# Designing a minibinder against a reactive intermediate/imine deaminase

A site made of loops poses a mixed chemical problem. Exposed nonpolar side chains lie next to acidic ones and to backbone groups that can form hydrogen bonds, so a binder has to cover the greasy parts while leaving the polar parts with water or a partner. Here the site belongs to a reactive intermediate/imine deaminase from the Terrabacteria group, and the binder is a helical protein of 86 residues. All structures and binding outcomes below are computed predictions, with no affinity measurement behind them.

Target sequence, possibly a single domain: MKKVNVEGVAKLPSFSHATIAGDVIYVSGTFGLKPDSMELVEGGMRAQTSQTIENIRKILEGCGASFDNVAKMNVYVCDMSLFSEMNEAYMNAFGDSPPARISIGGVELALGALVEMDCIAHLD

Starting binder: SRAEEIRREYARLLEELLREIRRLAGRVRDKDPSANAAKQWMTFAVEAYKEKVREAPPERYEEIGESYLRVLRKGVEYFEAKLAAQ

Here is the predicted structure of the unmutated complex.
Amino acid sequence: MKKVNVEGVAKLPSFSHATIAGDVIYVSGTFGLKPDSMELVEGGMRAQTSQTIENIRKILEGCGASFDNVAKMNVYVCDMSLFSEMNEAYMNAFGDSPPARISIGGVELALGALVEMDCIAHLD
Amino acid sequence: SRAEEIRREYARLLEELLREIRRLAGRVRDKDPSANAAKQWMTFAVEAYKEKVREAPPERYEEIGESYLRVLRKGVEYFEAKLAAQ
């Protein structure tokens, strides 16, 4: 099993950005943090969603993968009243052929984040 | 060197803020899972700062230090608000 950490995404001591087990990539819970920072981007849910997805893109690239490899996205929003804003930014990033997804709201997220995501991808 | 002094100064400031956060957290009387999580995340932030500056070019030490100070200052504000509400 290989542990992957990339430049440009804040590294915490308690987990790796991703792990690769055989052909499967497990990406850790990711927030809309500014590059190399634990500071959330400004601009609310839309901005945090876009930056979260960009951070996941960097992690996937460090694993030798892209969004075409993503089998499932898990989405956690702090408040379902912000779901439409999240979904708009998400759709802009993933386009016409998005992966499987679950979305859950009503959760308190670390750092005061509005959204957190992880994903499972396959290298083949 | 001057860059090493900057790095050490930010480390001292961040540790001082973390000590303040822990002092404030000790005054939260109710069982509060989100307050416990916030304290842990502030500890992680200081650890993340130390790892980041170990690998960063010296010209970025001030930028990185200021970014992490903003994070911990928000942590202090979080606990001050918690105490004001109890």

In the starting model, Trp41, Phe44 and Ala45 on binder helix 2 and Tyr68 and Val71 on helix 3 meet a patch that includes target Leu12, Pro13, Met38 and Leu111. Polar binder residues reach the target's acidic Asp36, Glu39 and Glu108.

Each mutant is made from the best design so far, called the reference, and compared with it. Target residues are always identified as such, and all others belong to the binder.

## The acidic rim and its surroundings

What does Glu47Met + Arg70Tyr do, given that Glu47 on helix 2 grazes target Pro13 and Arg70 on helix 3 forms a salt bridge with target Glu39? It is predicted to impair binding, and the starting design remains the reference. The mutant has no reliable pose. Losing the charge pair is a plausible cause, though Met47 may contribute.

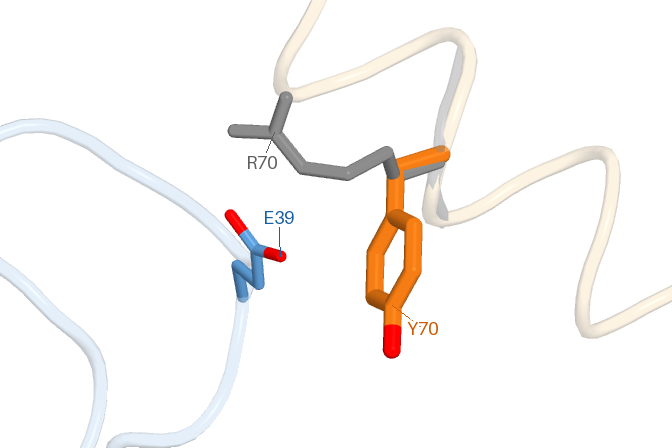
Arg70Tyr near target Glu39, overlaid on the reference pose, with the old side chain gray, the new one orange and the target's residues blue. Each close-up shows one of several predicted models, with close polar atoms joined by dashes; some don't hold up in repeat predictions, and the text doesn't count them.

How does Gln40Leu + Arg60Glu fare, when neither Gln40 on helix 2 nor Arg60 on helix 3 touches the target consistently? Predicted binding is essentially unchanged, and the reference stays. The new residues make no lasting contact either, which probably explains why even a charge reversal is tolerated.

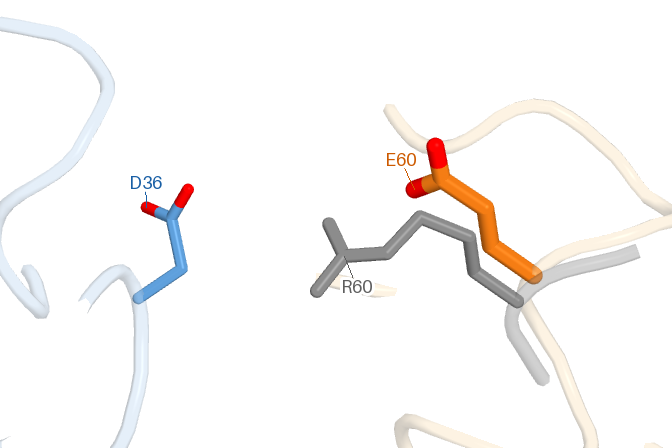
Arg60Glu, shown with target Asp36.

Tyr68 rests against target Met38, and Arg70 pairs with target Glu39 while lying near target Lys34, so what follows from Tyr68Phe + Arg70Lys? The result is a predicted loss, and neither mutation is kept. The mutant cannot be placed with confidence. Phenylalanine retains the ring and lysine the charge, so the tyrosine hydroxyl or arginine's broader hydrogen-bonding group may matter.

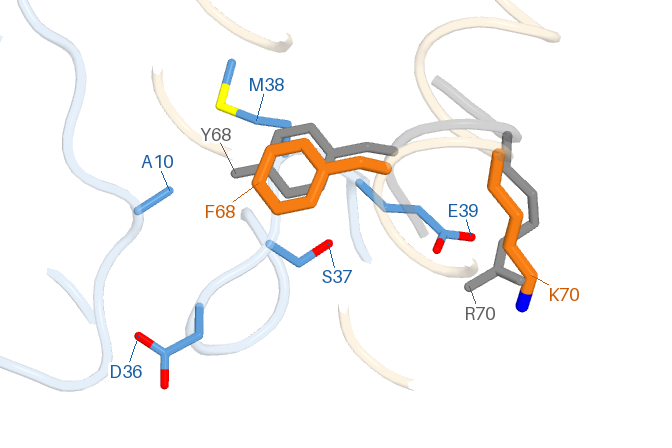
Tyr68Phe and Arg70Lys beside target Asp36, Ser37, Met38 and Glu39.

What happens with Glu47Ile + Tyr68Lys, which replaces a light contact with target Pro13 and the ring lying on target Met38? This pair is predicted to impair binding and is dropped. No dependable pose emerges. Lysine would be a poor neighbor for methionine, but both positions have changed only in pairs, so neither can be singled out.

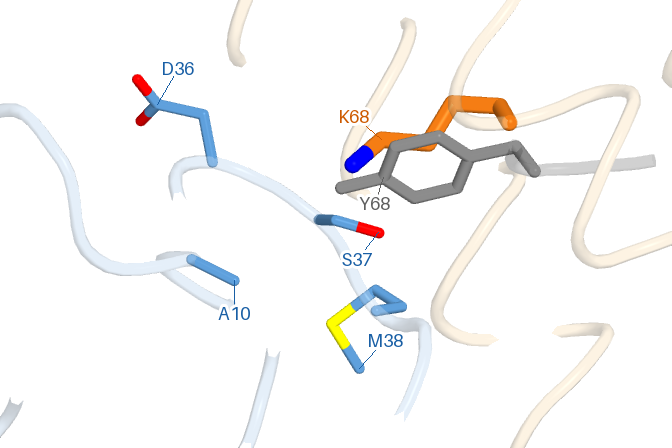
Tyr68Lys with target Ala10, Asp36, Ser37 and Met38.

## Helix 2 and the target's leucine-bearing loops

Asp32 in a binder loop and Ala38 on helix 2 have no regular partner on the target. What comes of Asp32Ser + Ala38Ser? It is predicted to improve binding and becomes the reference.

Ser38 forms a hydrogen bond to the backbone of target Leu111, and Ser32 brushes target Glu108. The binder also shifts: Trp41 exchanges target Ala110 for target Leu33, Tyr78 meets target Leu111, Phe44 leaves target Ser14, and Asp30 approaches the like-charged target Glu108. The new hydrogen bond is a likely contributor, although removing the charge of Asp32 may also help.

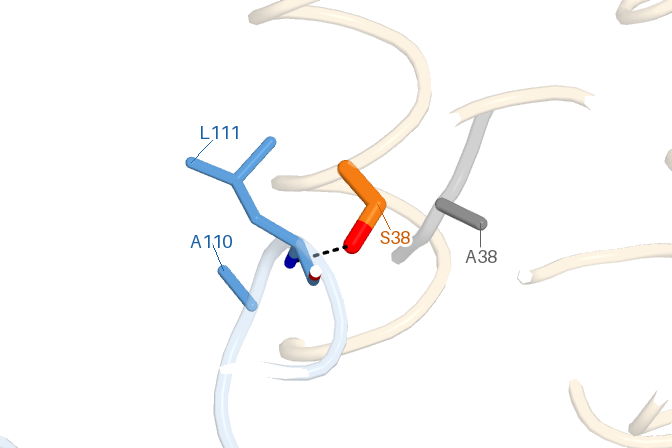
Ala38Ser next to target Ala110 and Leu111.

In this reference, Phe44 covers target Leu12 and Pro13, and Lys82 on helix 3 forms a salt bridge with target Glu108. How does Phe44Leu + Lys82Arg compare? It brings a predicted loss and is set aside. Its pose is uncertain. Since arginine preserves the charge, suspicion falls on leucine, which lacks a flat aromatic face to lay against proline.

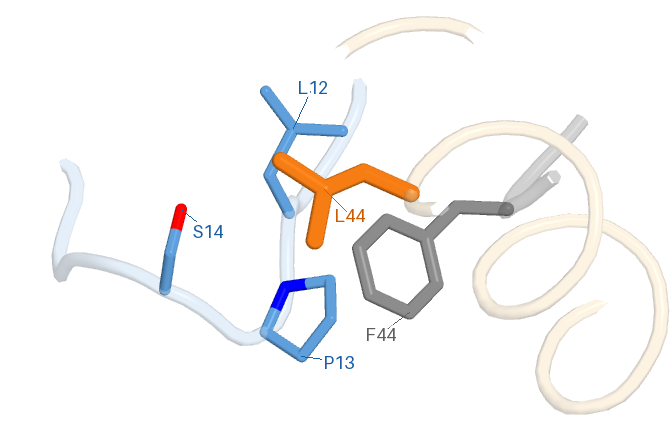
Phe44Leu with target Leu12, Pro13 and Ser14.

What if the same ring on target Leu12 and Pro13 and the same partner of target Glu108 are changed by Phe44Tyr + Lys82Ala? Binding is again predicted to be impaired, so the reference holds. There is no trustworthy pose to inspect. Tyrosine may put a hydroxyl into nonpolar surroundings, and alanine cannot form the salt bridge. Either could account for the result.

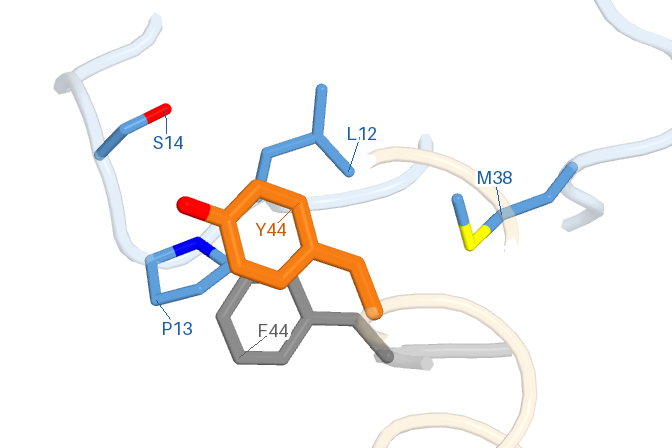
Phe44Tyr with target Leu12, Pro13, Ser14 and Met38.

Ser38 bonds to the backbone of target Leu111, and Arg70 pairs with target Glu39. What is the effect of Ser38Glu + Arg70Tyr? The predicted loss is large, and the mutant is discarded. Its contacts cannot be assigned reliably. Glutamate may be too long and too charged for the serine's place, while tyrosine gives up a salt bridge elsewhere in the site.

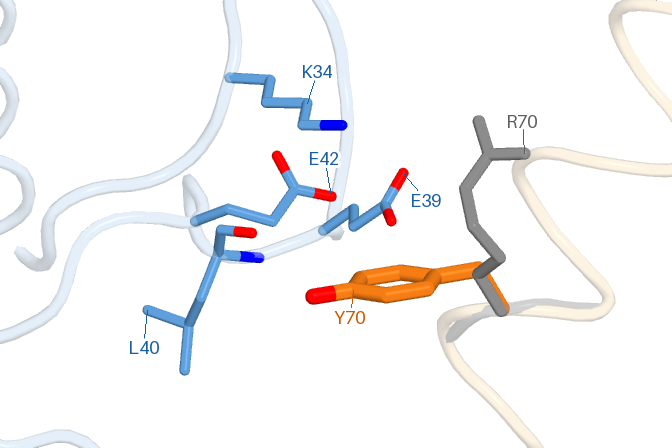
Arg70Tyr overlaid on the reference pose, with target Lys34, Glu39, Leu40 and Glu42.

What about Ser38Leu + Trp41Leu, which replaces the serine bonded to target Leu111 and the indole lying among target Leu12, Leu33, Met38 and Leu111? It is predicted to impair binding and is not kept. Leu38 finds no steady contact, and Leu41 touches only target Ala110. The binder shifts, drawing Phe44 off target Leu12 and pairing Lys52 with target Glu7. That salt bridge apparently cannot make up for the lost hydrogen bond and packing.

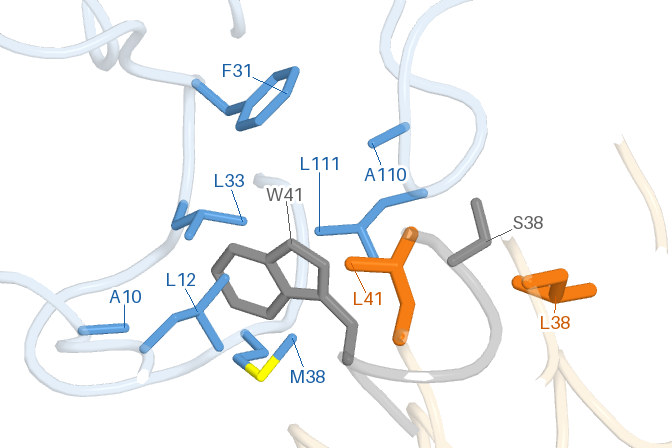
Ser38Leu and Trp41Leu among target Leu12, Leu33, Met38, Ala110 and Leu111.

## The salt bridges and the nonpolar center

Lys52 on helix 2 and Lys82 on helix 3 form salt bridges with target Asp36 and Glu108, respectively. What does Lys52His + Lys82His do? Predicted binding stays about level, and the reference keeps its lysines. His52 only skims target Asp36, His82 hydrogen-bonds to target Glu108, and Asp30 no longer lies near that glutamate. The hydrogen bond and reduced repulsion may offset the missing salt bridges.

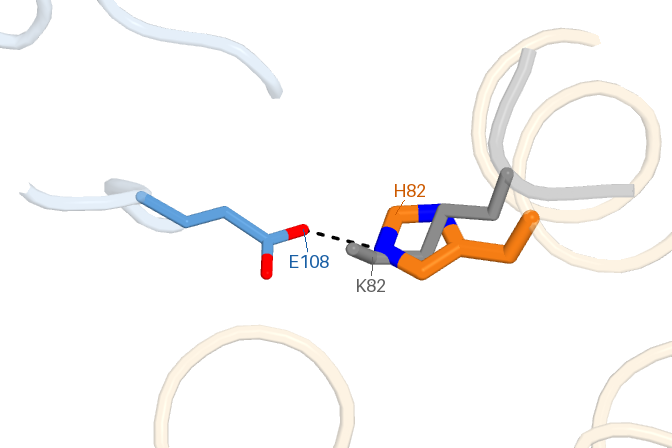
Lys82His beside target Glu108.

Ser34 on helix 2 lies against target Glu108 and bonds to its backbone, while Trp41 spans target Leu12, Leu33, Met38 and Leu111. Where does Ser34Ala + Trp41Ile lead? There is no appreciable predicted change, and the reference stands. Ala34 still touches target Glu108, Ile41 reaches only target Leu111, and Tyr78 loses its contact with that leucine. Either isoleucine is an adequate substitute, or a benefit from Ala34 masks the cost of the smaller side chain.

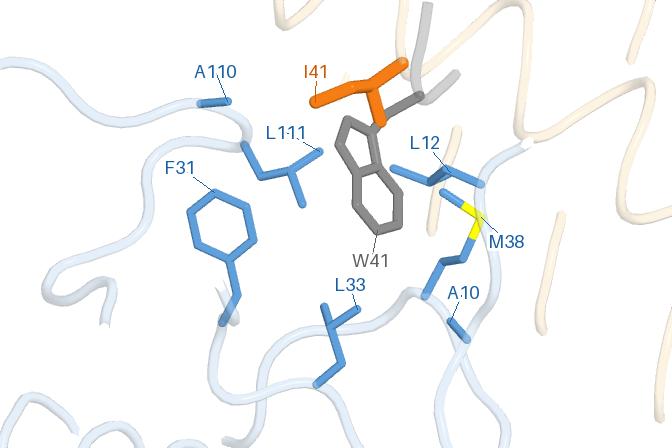
Trp41Ile among target Leu12, Phe31, Leu33, Met38 and Leu111.

What results from Ser38Ala + Ala48Gly, which removes the hydroxyl bonded to target Leu111 and a helix 2 methyl that just reaches target Met38? A predicted loss follows, so both mutations are dropped. Neither new residue holds a contact, and Tyr78 leaves target Leu111, although Arg60 and Ser67 gain polar links to target Asp36 and Ser37. This fits a useful role for the Ser38 hydroxyl, but glycine could also loosen the helix.

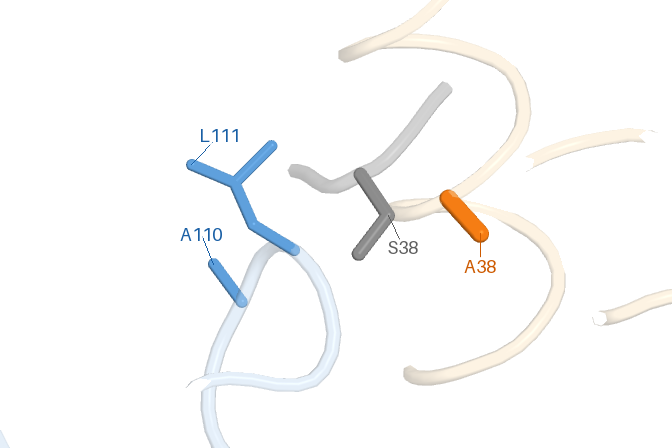
Ser38Ala next to target Ala110 and Leu111.

Trp41 sits among the target's leucines and Met38, and Tyr78 on helix 3 bonds to target Glu108 while touching target Leu111. How does Trp41Leu + Tyr78Thr fare? The pair is predicted to impair binding and goes no further. Leu41 meets target Ala110 and Leu111, Thr78 has no stable contact, and in the shifted pose Ser38 loses its backbone bond. Shrinking both side chains probably changes how the binder seats on this loop.

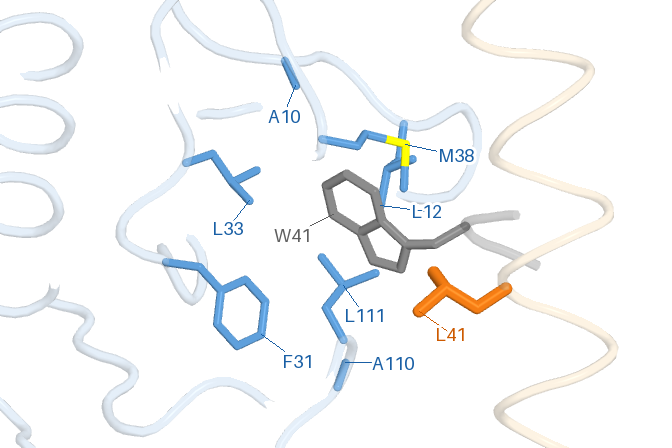
Trp41Leu with target Leu12, Leu33, Met38, Ala110 and Leu111.

With Ser38 bonded to target Leu111 and Ala45 tucked against target Met38, what does Ser38Ile + Ala45Met bring? It brings a large predicted loss, leaving the reference in place. No convincing pose is found. Both mutations add bulk where helix 2 comes close to the target, so crowding is a reasonable guess, along with the missing hydroxyl.

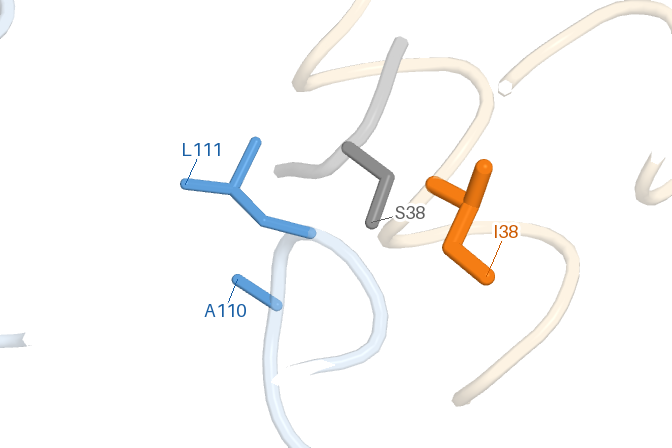
Ser38Ile beside target Ala110 and Leu111.

Lys52 pairs with target Asp36, and Ser67 on helix 3 lightly touches target Ser37 and Glu39. What is the outcome of Lys52Leu + Ser67Val? It is predicted to impair binding severely and is rejected. The binder's placement is unresolved. Nonpolar side chains here would probably shield the target's acidic groups from water without offering them a partner.

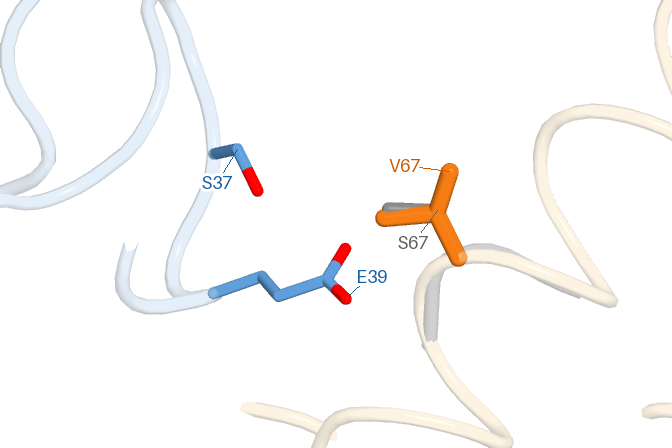
Ser67Val overlaid on the reference pose, with target Ser37 and Glu39.

## Around target Glu108, Leu111 and Met38

What does Ser34Ala + Ala48Asp do, given that Ser34 bonds to the backbone of target Glu108 and Ala48 grazes target Met38? The predicted gain is large, and this mutant becomes the reference.

Ala34 lies against target Glu108 and Leu109, and Asp48 against target Met38. Ser32 gains a hydrogen bond to target Glu108 and Trp41 reaches target Lys11, while Tyr78 leaves target Leu111. Alanine favors helices and may fit more snugly, and aspartate reaches farther than the methyl it replaces. Still, the contacts do not fully explain so large a gain. Ala34 gave no net change alongside Ile41, so the credit cannot be divided.

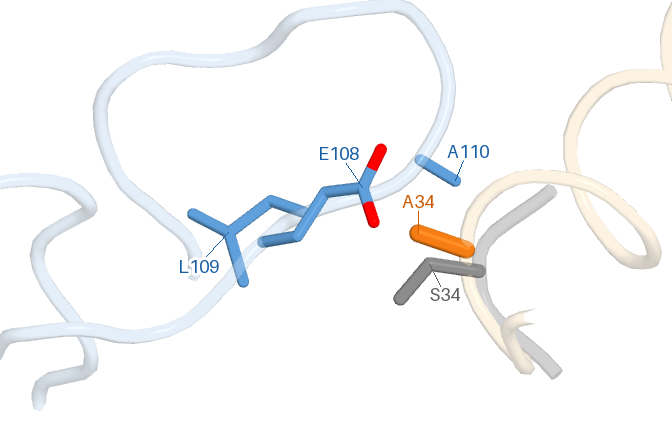
Ser34Ala with target Glu108, Leu109 and Ala110.

Gln40 now just reaches target Leu12, and Tyr78 hydrogen-bonds to target Glu108. How does Gln40Glu + Tyr78Arg compare? It is predicted to improve binding, and both mutations pass into the reference. Glu40 remains marginal, whereas Arg78 lies along target Leu111 and bonds to its backbone. Arginine seems the likelier contributor, since its long chain can pack while its tip donates hydrogen bonds.

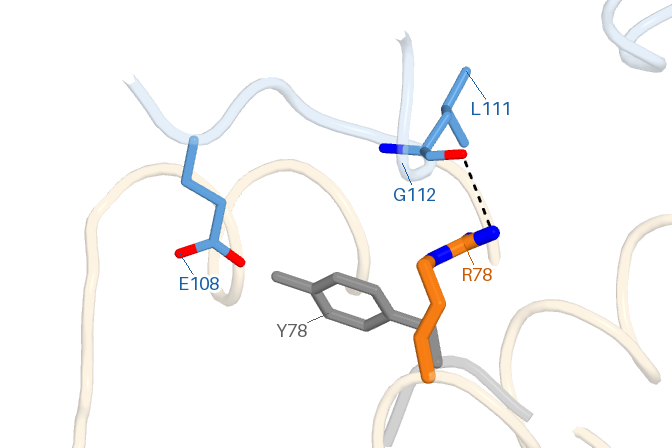
Tyr78Arg with target Glu108, Leu111 and Gly112.

Phe44 covers target Leu12, Pro13 and Met38, and Arg78 holds target Leu111. What follows from Phe44Val + Arg78Tyr? The outcome is a predicted loss, and the reference is retained. Val44 keeps target Leu12 and Pro13 but misses target Met38, and Tyr78 returns to target Glu108. Reduced nonpolar coverage and the lost backbone bond may both count.

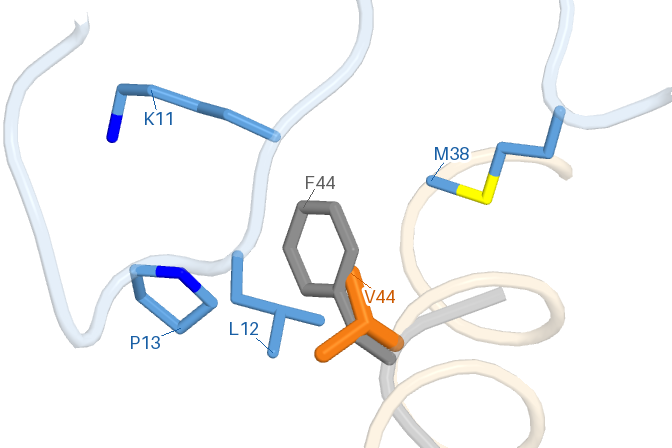
Phe44Val with target Lys11, Leu12, Pro13 and Met38.

Asp48 and Val71 both touch target Met38, and Val71 also meets target Glu39. What happens with Asp48Ile + Val71Glu? It is predicted to impair binding greatly and is not adopted. No pose can be trusted. Glu71 would put a negative charge against a methionine and beside another glutamate, a likely penalty, and removing Asp48 may add to it.

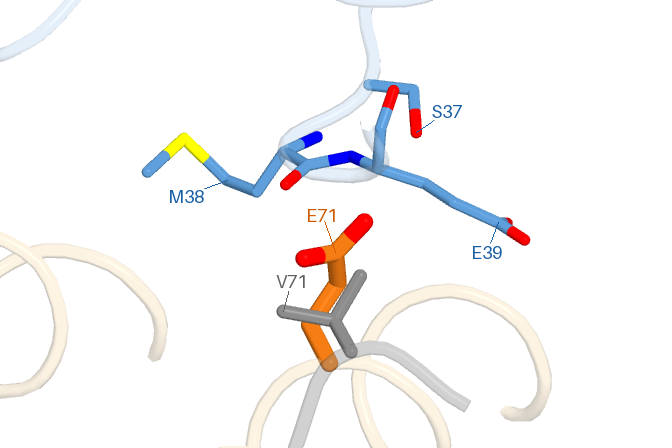
Val71Glu beside target Ser37, Met38 and Glu39.

## The interface as a whole

The best design overall is Asp32Ser + Ser34Ala + Ala38Ser + Gln40Glu + Ala48Asp + Tyr78Arg. It shows a large predicted gain over the start and has a confidently modelled interface.

Final binder: SRAEEIRREYARLLEELLREIRRLAGRVRDKSPAANASKEWMTFAVEDYKEKVREAPPERYEEIGESYLRVLRKGVERFEAKLAAQ

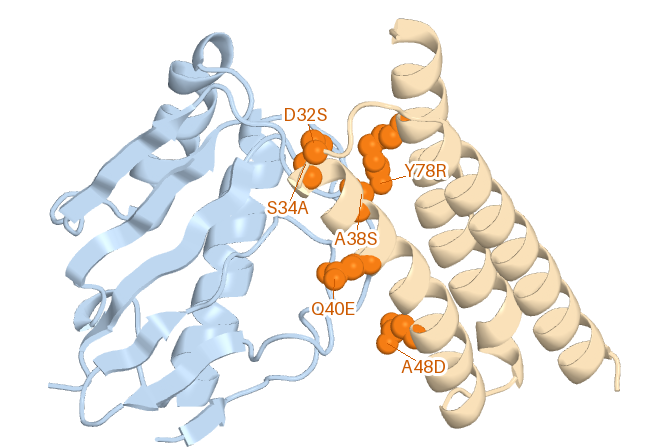
The final complex, with the target pale blue, the binder pale orange and the side chains that differ from the start as orange spheres.

Because mutations always come in pairs here, preferences at single positions are inferences. The predictions favor a nonpolar center over target Leu12, Pro13, Met38 and Leu111, built from Trp41, Phe44, a small Ala45 and Val71. Tryptophan gives the broadest coverage at position 41, although isoleucine is tolerated alongside Ala34. Every mutant that replaces Phe44 or Tyr68 shows a predicted loss.

Along target Glu108 to Leu111, they favor a small Ala34 and side chains that hydrogen-bond to the target backbone, a short Ser38 and a long Arg78. Around the rim, they favor positive or polar partners for the acids: Lys52 for target Asp36, Ser67 and Arg70 for target Glu39, and Ser32 and Lys82 for target Glu108. Histidines at 52 and 82 together do about as well as the lysines, and Asp48 is accommodated beside target Met38.

The predictions argue against bulky side chains at 38 and 45, nonpolar ones at 52 and 67, replacement of Arg70, and charges at 68 or 71, where the binder faces the target's methionine.